The binder covers a mostly helical surface on a MarR family transcriptional regulator from Demequina, where a stretch of aliphatic and aromatic side chains is bordered by polar and charged ones. It is a 73-residue minibinder that meets this surface with two helices and a loop. All structures and binding effects described here are computed, not measured.

Target sequence: MSDREELLDATVTEFMRFVHRSAPNQVGAVARLGLTLHQFRGIVQIYLQPGITTTDFADAIGVQPSVATGVVQRLVDRELVQRRLDEADRRIRRLELSSQGLEVAEEAAGIARTTRYAQLAVLDDAQLAQLRELLAVLETGLEPSASEA

Starting binder sequence: KNYNELSPSDQRKLDFLMFFLAWLPALLERAKENARRAREEGDREAEREARELAEDARRNIEQTQEEIEEILQ

Predicted starting complex, target first:
């Protein structure tokens, strides 16, 4: 029986354990903001593209327009988002974060950045270099990108 | 592209996208568990809500993966 097979099994086990244990921290961080999935993604989308139209917002968070309207209304009710009418076409509604919404988005951005770095920060420089090399090797084993044709 | 070659705006977007990829699978698994429990308890409304969340999470995972590919090209 191959030592390689035993090492593969152990490596898969540790990898799955790492992925599983890292997920609860991120769920808890979002829950402390008091936001649902669509509300959180919506705030992030408006933060990244201030003045996004309601139509583009619906597409950006992957929902039907009627669902997006409800998400926007809940964010407005929480005073996190403001609607304004486009000056050139009053049928167009544009979304902006309020000052409170911006504070929530910037807190979320800090959590997102800190979480990624914290997971890697336990590695020293040599270990980081090794991980980068290993990830590059793993990437060569993936299916070719559709854009390469 | 390497992360440090991205614009500051794209770096921030990628940070959020990577956070979503860690968060959404956990949300999906919780939604699937809630749907299973609701079905066992006969709570049709709770089951429907949980299944809708699971479907939404799946679509968001796919969209997030596409956006990451787009940024890293």
């Amino acid at each position: 029986m191959s030592d390689r097979e035993e090492l593969l099994d152990a490596t898969v086990t540790e990898f799955m354990r790492f992925v599983h244990r890292s997920a609860p921290n991120q769920v808890g961080a979002v829950a402390r903001l008091g936001l649902t999935l669509h509300q959180f993604r919506g705030i992030v989308q408006i933060y990244l593209q201030p003045g996004i139209t309601t139509t583009d917002f619906a597409d950006a968070i992957g929902v039907q327009p009627s669902v997006a309207t409800g998400v926007v209304q809940r964010l407005v009710d929480r005073e996190l988002v403001q609607r304004r009418l486009d000056e050139a076409d009053r049928r167009i509604r544009r979304l902006e974060l309020s000052s409170q919404g911006l504070e929530v988005a910037e807190e979320a951005a800090g959590i997102a950045r800190t979480t990624r770095y914290a997971q890697l920060a336990v590695l020293d420089d040599a270990q980081l270099a090794q991980l980068r090399e290993l990830l590059a090797v793993l990437e060569t084993g993936l299916e070719p990108s559709a854009s390469e044709a | 592209k390497n992360y440090n070659e991205l614009s500051p705006s794209d770096q921030r977007k990628l940070d959020f996208l990577m956070f979503f990829l860690a968060w959404l699978p956990a949300l999906l698994e919780r939604a699937k568990e809630n749907a299973r429990r609701a079905r066992e308890e006969g709570d049709r409304e709770a089951e429907r809500e949980a299944r809708e969340l699971a479907e939404d999470a799946r679509r968001n995972i796919e969209q997030t993966q596409e956006e990451i590919e787009e940024i890293l090209q």

Each candidate is compared with the working design, the best one so far, which is initially the starting binder.

Per the model, F20Y probably lowers affinity for the target. Binder Phe20, in helix 1, rests against target Phe40, Arg41 and Val44. The tyrosine candidate cannot be placed with confidence, perhaps because this site has little room for a hydroxyl. Phenylalanine stays.

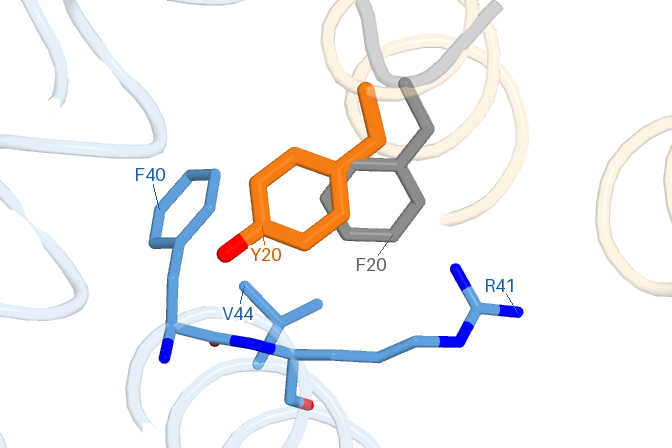
F20Y overlaid on the earlier pose, with the old side chain gray, the new one orange and target Phe40, Arg41 and Val44 blue. Dashes in these pictures mark polar contacts in a single prediction; the text goes by what most predictions agree on, which may be fewer bonds.

Y3Q+W23L is predicted to render the binder less potent at binding the target. Binder Tyr3 hydrogen-bonds to target Arg113 and Arg116, while binder Trp23 covers target Val27, Val30, Leu37 and Phe40. With both rings gone, no reliable pose emerges. Either loss could be responsible, and neither edit is kept.

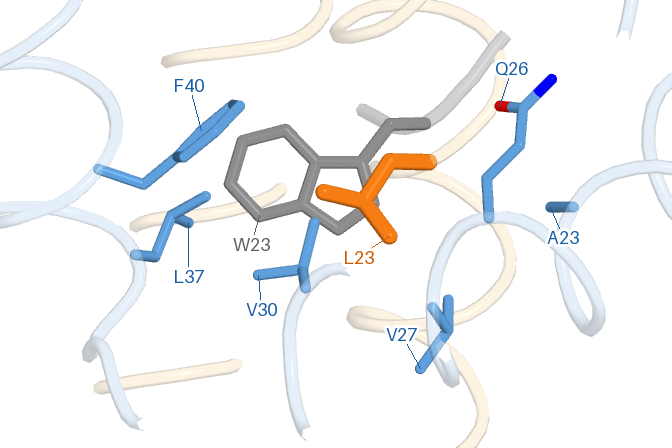
W23L beside target Val27, Val30, Leu37 and Phe40.

The binder is altered by F16D, and its modelled grip on the target loosens. Binder Phe16 sits among target Val44, Tyr47, Leu48, Ala108, Ala109 and Ala112. Burying a carboxylate in such a nonpolar pocket is probably costly. The candidate has no dependable pose and is dropped.

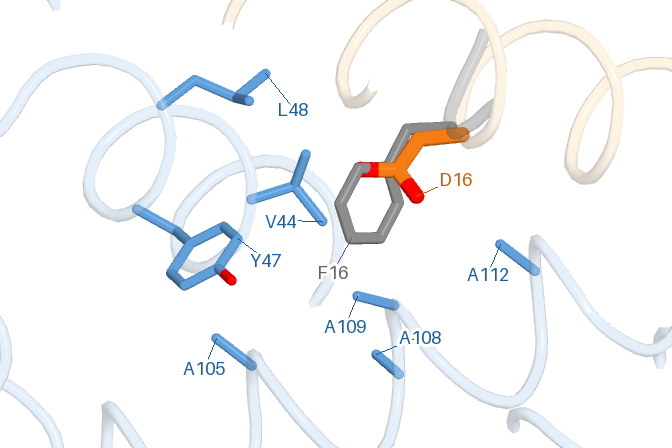
F16D overlaid on the earlier pose, with target Val44, Tyr47 and Leu48.

According to the prediction, K13L+F20W+E67W makes the binder worse at holding the target. In the working design, Lys13 leans on target Leu48, Phe20 lies against target Phe40, and Glu67 forms a salt bridge with target Arg41. The candidate's placement is uncertain, so the three effects cannot be separated, and all are discarded.

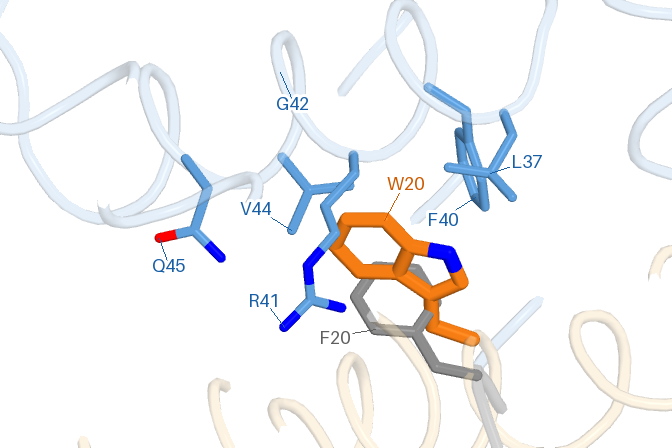
F20W overlaid on the earlier pose, with target Phe40, Arg41 and Val44.

The computed consequence of Q63M is greatly strengthened binding. Binder Gln63, in helix 2, hydrogen-bonds to the backbone of target Ala60. Methionine instead lies against target Ile61 and Gly62, and binder Trp23 gains contact with target Gln26. Covering nonpolar surface is plausibly worth more here than a hydrogen bond that water could also supply. This candidate becomes the working design.

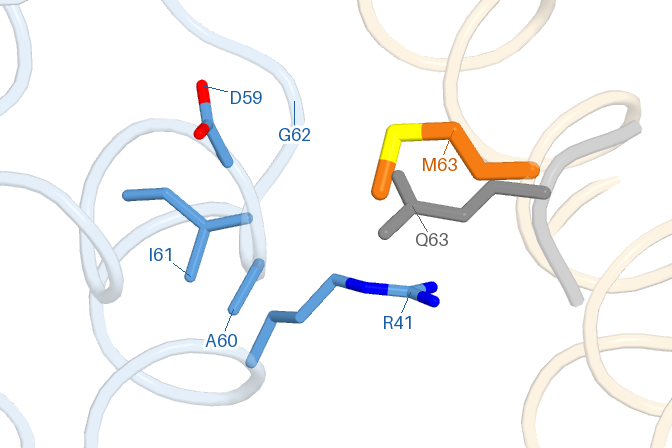
Q63M beside target Ala60, Ile61 and Gly62.

Per the model, A57K probably lowers affinity sharply. Binder Ala57, in helix 2, only grazes target Leu37, yet lysine leaves the complex without a convincing arrangement. A long, charged side chain may not fit so close to the hydrophobic interface. Alanine is retained.

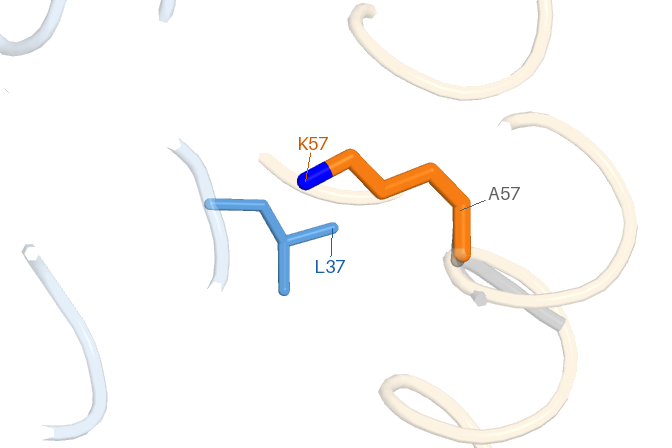
A57K overlaid on the earlier pose, with target Leu37.

K13R+F20Y is expected to render the binder far less potent. The edits alter binder Lys13, next to target Leu48, and binder Phe20, next to target Phe40, Arg41 and Val44, and no trustworthy pose results. F20Y is the likelier cause, being unfavorable alone, though the arginine may contribute. Both are rejected.

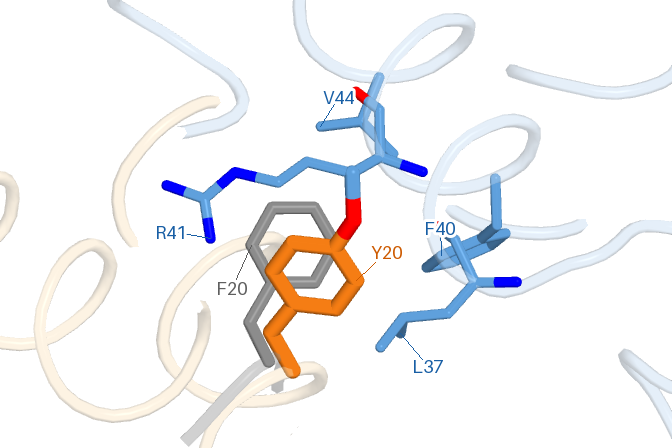
F20Y beside target Leu37, Phe40, Arg41 and Val44.

The binder is altered by W23Y+M63Q+E67Q. Its predicted grip is thereby much loosened. The candidate reverses the favorable methionine edit, shrinks the ring covering target Val27 and Val30, and removes the charge paired with target Arg41. Its pose is unresolved, but losing binder Met63 could explain much of the decline. The working design stands.

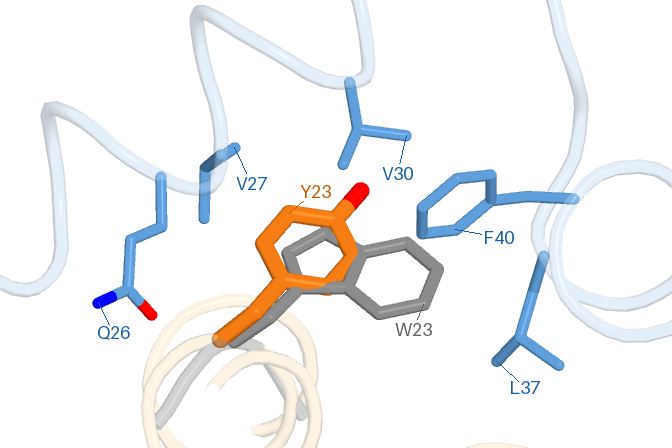
W23Y overlaid on the earlier pose, with target Gln26, Val27 and Val30.

According to the prediction, N60L makes the binder much worse at holding the target. Binder Asn60 hydrogen-bonds to target Arg41, whereas leucine simply presses against that arginine and target Leu37. A small polar side chain may suit the space beside the charged group better than a bulkier nonpolar one. Asparagine remains.

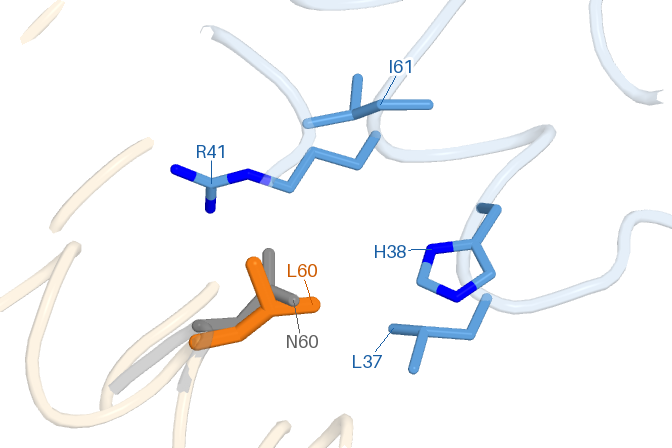
N60L beside target Leu37, His38 and Arg41.

The modelled consequence of F20W is severely weakened binding. Tested alone, tryptophan gives no secure pose, which suggests that the site formed by target Phe40, Arg41 and Val44 fits a phenyl ring closely. That reading also accounts for the tyrosine result. Binder Phe20 is kept.

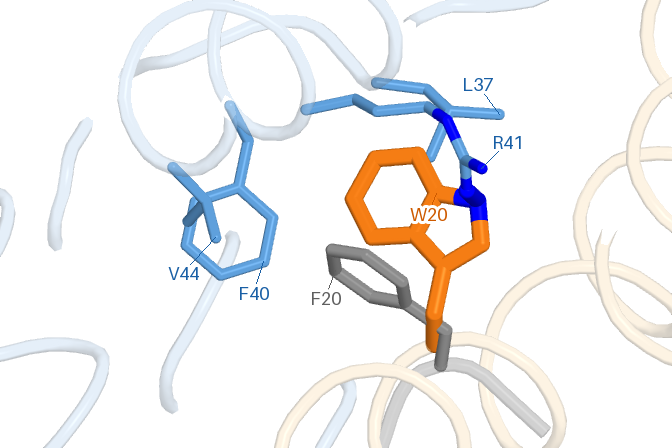
F20W beside target Leu37, Phe40, Arg41 and Val44.

Per the model, W23Y+A26Q probably boosts affinity for the target. Binder Tyr23 keeps the tryptophan's packing against target Gln26, Val27, Val30 and Phe40, but loses the contact with target Leu37 and a backbone hydrogen bond to target Gln26. Binder Ala26 scarcely reaches target Val27, while the glutamine replacing it hydrogen-bonds to target Gln26. The new bond may outweigh the smaller ring, although neither edit is isolated. Both enter the working design.

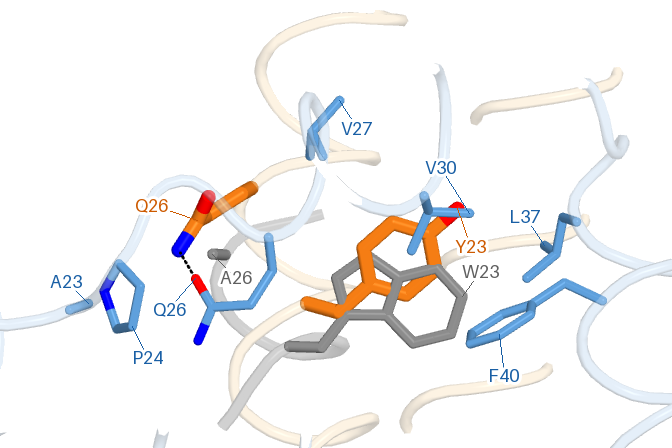
W23Y+A26Q beside target Gln26, Val27, Val30 and Phe40.

L27E is predicted to render the binder far less potent. Binder Leu27 meets target Leu37, and glutamate would put a charge against that hydrocarbon side chain. The mismatch may be why no clear pose is found. The edit is discarded.

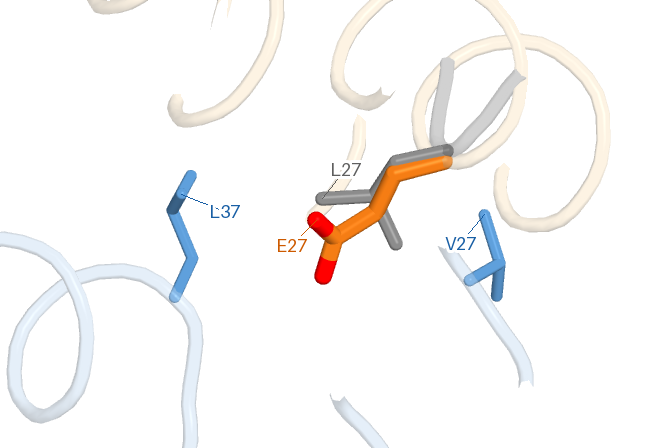
L27E overlaid on the earlier pose, with target Val27 and Leu37.

The binder is altered by F16L, and its computed grip tightens. Leucine holds on to target Val44 and Tyr47, exchanging target Leu48, Ala108 and Ala109 for Ala105. Nearby, binder Lys13 gains target Tyr47, and binder Asp15 gains target Ala109 and Arg113. Binder Phe19, Leu24 and Met63 lose touch with target Ala112, Leu37 and Ile61, respectively. A smaller side chain that, unlike aspartate, stays hydrophobic may let this end of helix 1 settle closer. The edit is carried forward.

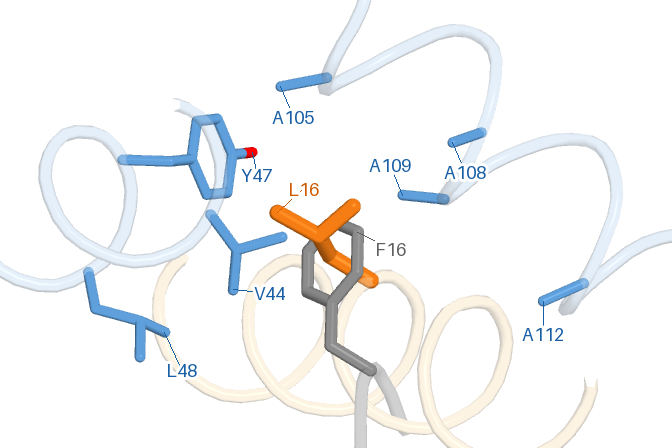
F16L beside target Val44, Tyr47, Leu48 and Ala105.

According to the prediction, M18Y+P25E+E67Q makes the binder better at holding the target. Binder Gln67 replaces the salt bridge to target Arg41 with a hydrogen bond and keeps the bond to target Gln45. Binder position 18 still only brushes target Ala112 and Arg116. Binder position 25 has no lasting target contact, though removing a proline may steady helix 1.

Elsewhere, target Leu37 gains binder Tyr23 and Leu24 but loses Phe20, and the Gln26 residues of the two chains pack together. Binder Asp56 stops packing against target His38, and binder Asn60 loses its bond to target Arg41. No single edit can be credited, and all three join the working design.

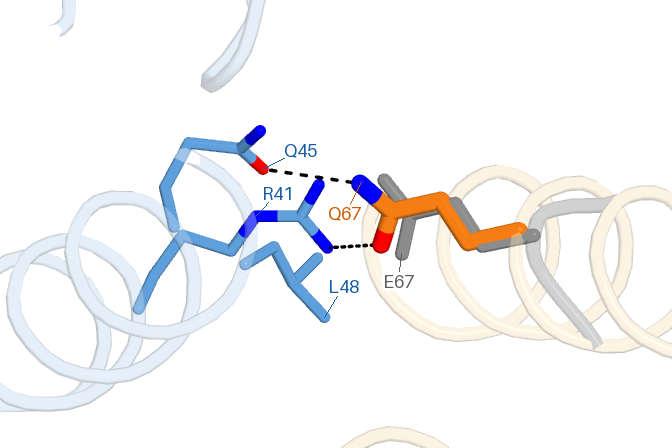
E67Q beside target Arg41, Gln45 and Leu48.

The expected consequence of R30Q is essentially preserved binding. Binder Arg30 hydrogen-bonds to target Asn25 and lies along target Val27, which glutamine merely skims. Binder Tyr23 also loses target Phe40, and binder Asn60 loses target Leu37. The contacts do not explain why these losses cost so little. With no gain, arginine stays.

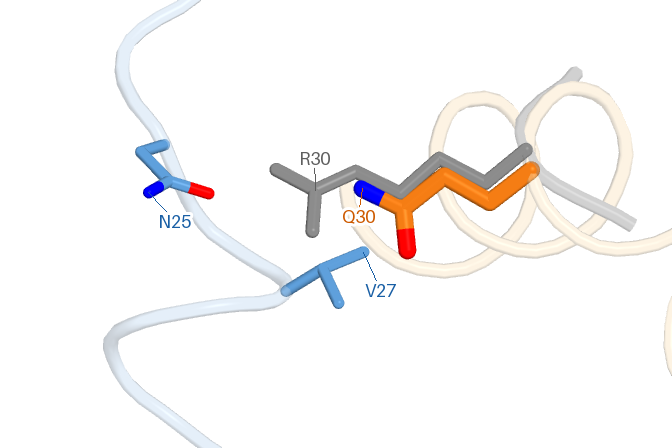
R30Q beside target Asn25 and Val27.

Per the model, R12L+F19M+E69D probably lowers affinity steeply. Binder Arg12 gives up its salt bridge to target Glu106. Binder Phe19 spans target Gln26, Val30, Phe40, Ala108 and Ile111, of which methionine keeps only Gln26 and Ala108 while adding Ala112. Binder position 69 makes no persistent target contact, so the other two edits are the likelier causes. The candidate is dropped.

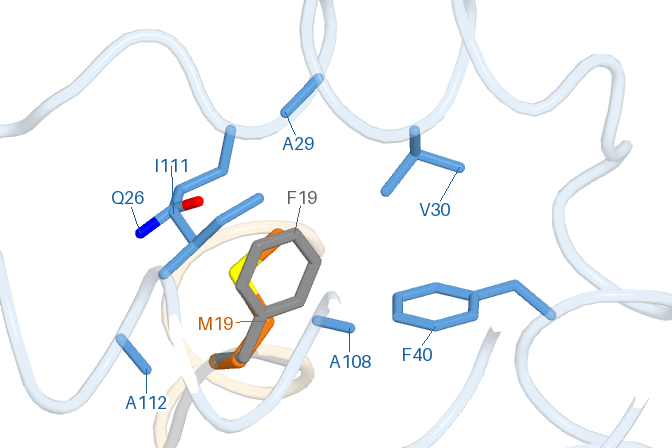
F19M beside target Gln26, Val30, Phe40, Ala108 and Ile111.

R12I is predicted to render the binder less potent. Isoleucine reaches target Tyr47 but cannot pair with target Glu106, and binder Lys13 loses a hydrogen bond to the backbone of target Leu48, among other shifts. Charge pairing appears more useful here than nonpolar contact, consistent with the leucine candidate. Binder Arg12 is retained.

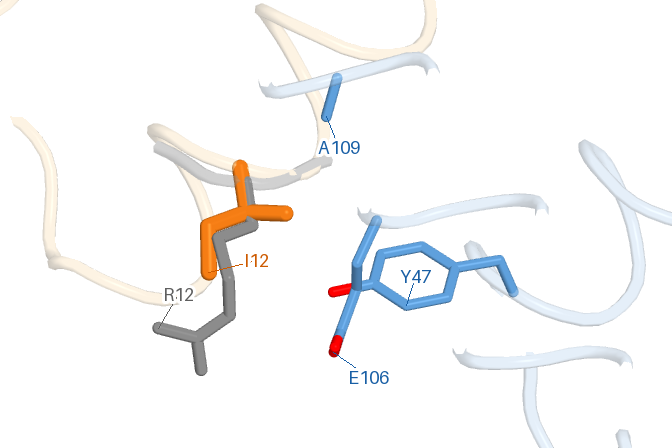
R12I beside target Tyr47, Glu106 and Ala109.

The binder is altered by Y18T+F19S. Its modelled grip is thereby loosened. Binder Ser19 hydrogen-bonds to target Gln26 and the backbone of target Ala108, but gives up the ring's broad packing. Binder position 18 is marginal before and after, so the lost phenylalanine is the more plausible cause. Neither edit is adopted.

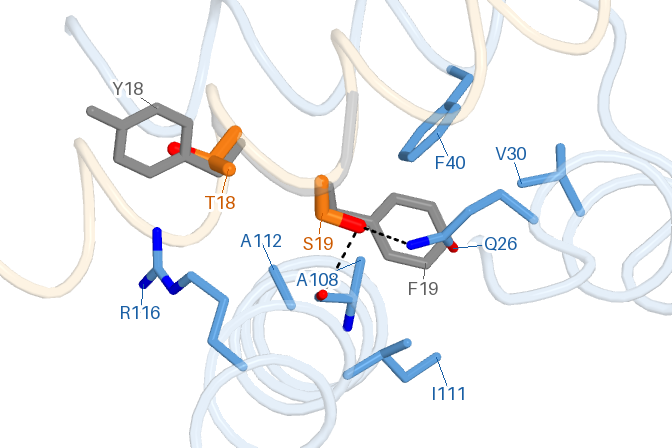
Y18T+F19S beside target Gln26, Phe40, Ala108 and Arg116.

According to the prediction, R30S makes the binder about as good at holding the target as before. Serine abandons target Asn25 and Val27, and binder Asn60 slips off target Leu37. Together with the glutamine result, this suggests that binder Arg30 contributes little. The working design is unchanged.

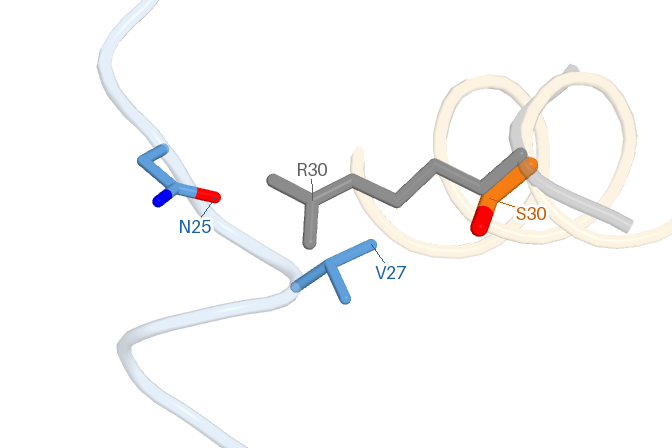
R30S beside target Asn25 and Val27.

The best design overall carries F16L+M18Y+W23Y+P25E+A26Q+Q63M+E67Q. It has a confidently modelled interface and is predicted to bind far better than the starting binder.

Final binder sequence: KNYNELSPSDQRKLDLLYFFLAYLEQLLERAKENARRAREEGDREAEREARELAEDARRNIEMTQEQIEEILQ

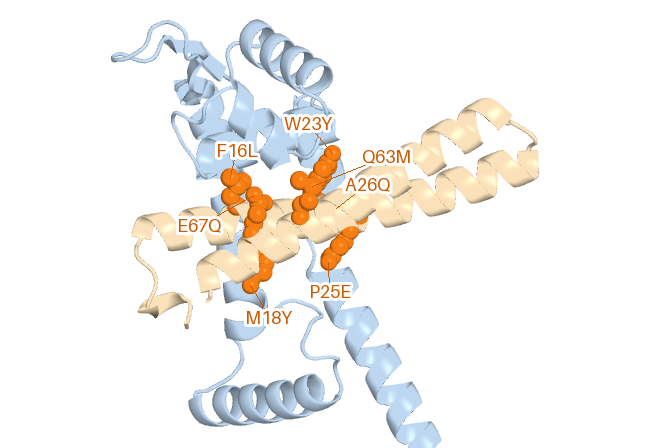
The whole final complex, with the target pale blue, the binder pale orange and side chains that differ from the start as orange spheres.

Against this target, the predictions favor a hydrophobic face on binder helix 1 with carefully sized side chains. Binder Leu16 suits target Val44 and Tyr47, Phe20 fits beside target Phe40, and Leu27 covers target Leu37. Aromatic rings at binder positions 19 and 23 also appear favored, although that evidence comes from combined edits. On helix 2, binder Met63 near target Ile61 gives the largest predicted gain.

Around that core, the predictions favor binder Arg12 opposite target Glu106, and asparagine over leucine at binder position 60. Binder Gln26, facing target Gln26, and binder Gln67, facing target Arg41 and Gln45, both belong to favorable combinations, while binder position 30 tolerates smaller polar residues. The changes predicted to hurt are a ring larger than phenylalanine at binder position 20, an acidic side chain at 16 or 27, lysine in place of the small Ala57, and aliphatic replacements at 12 or 60.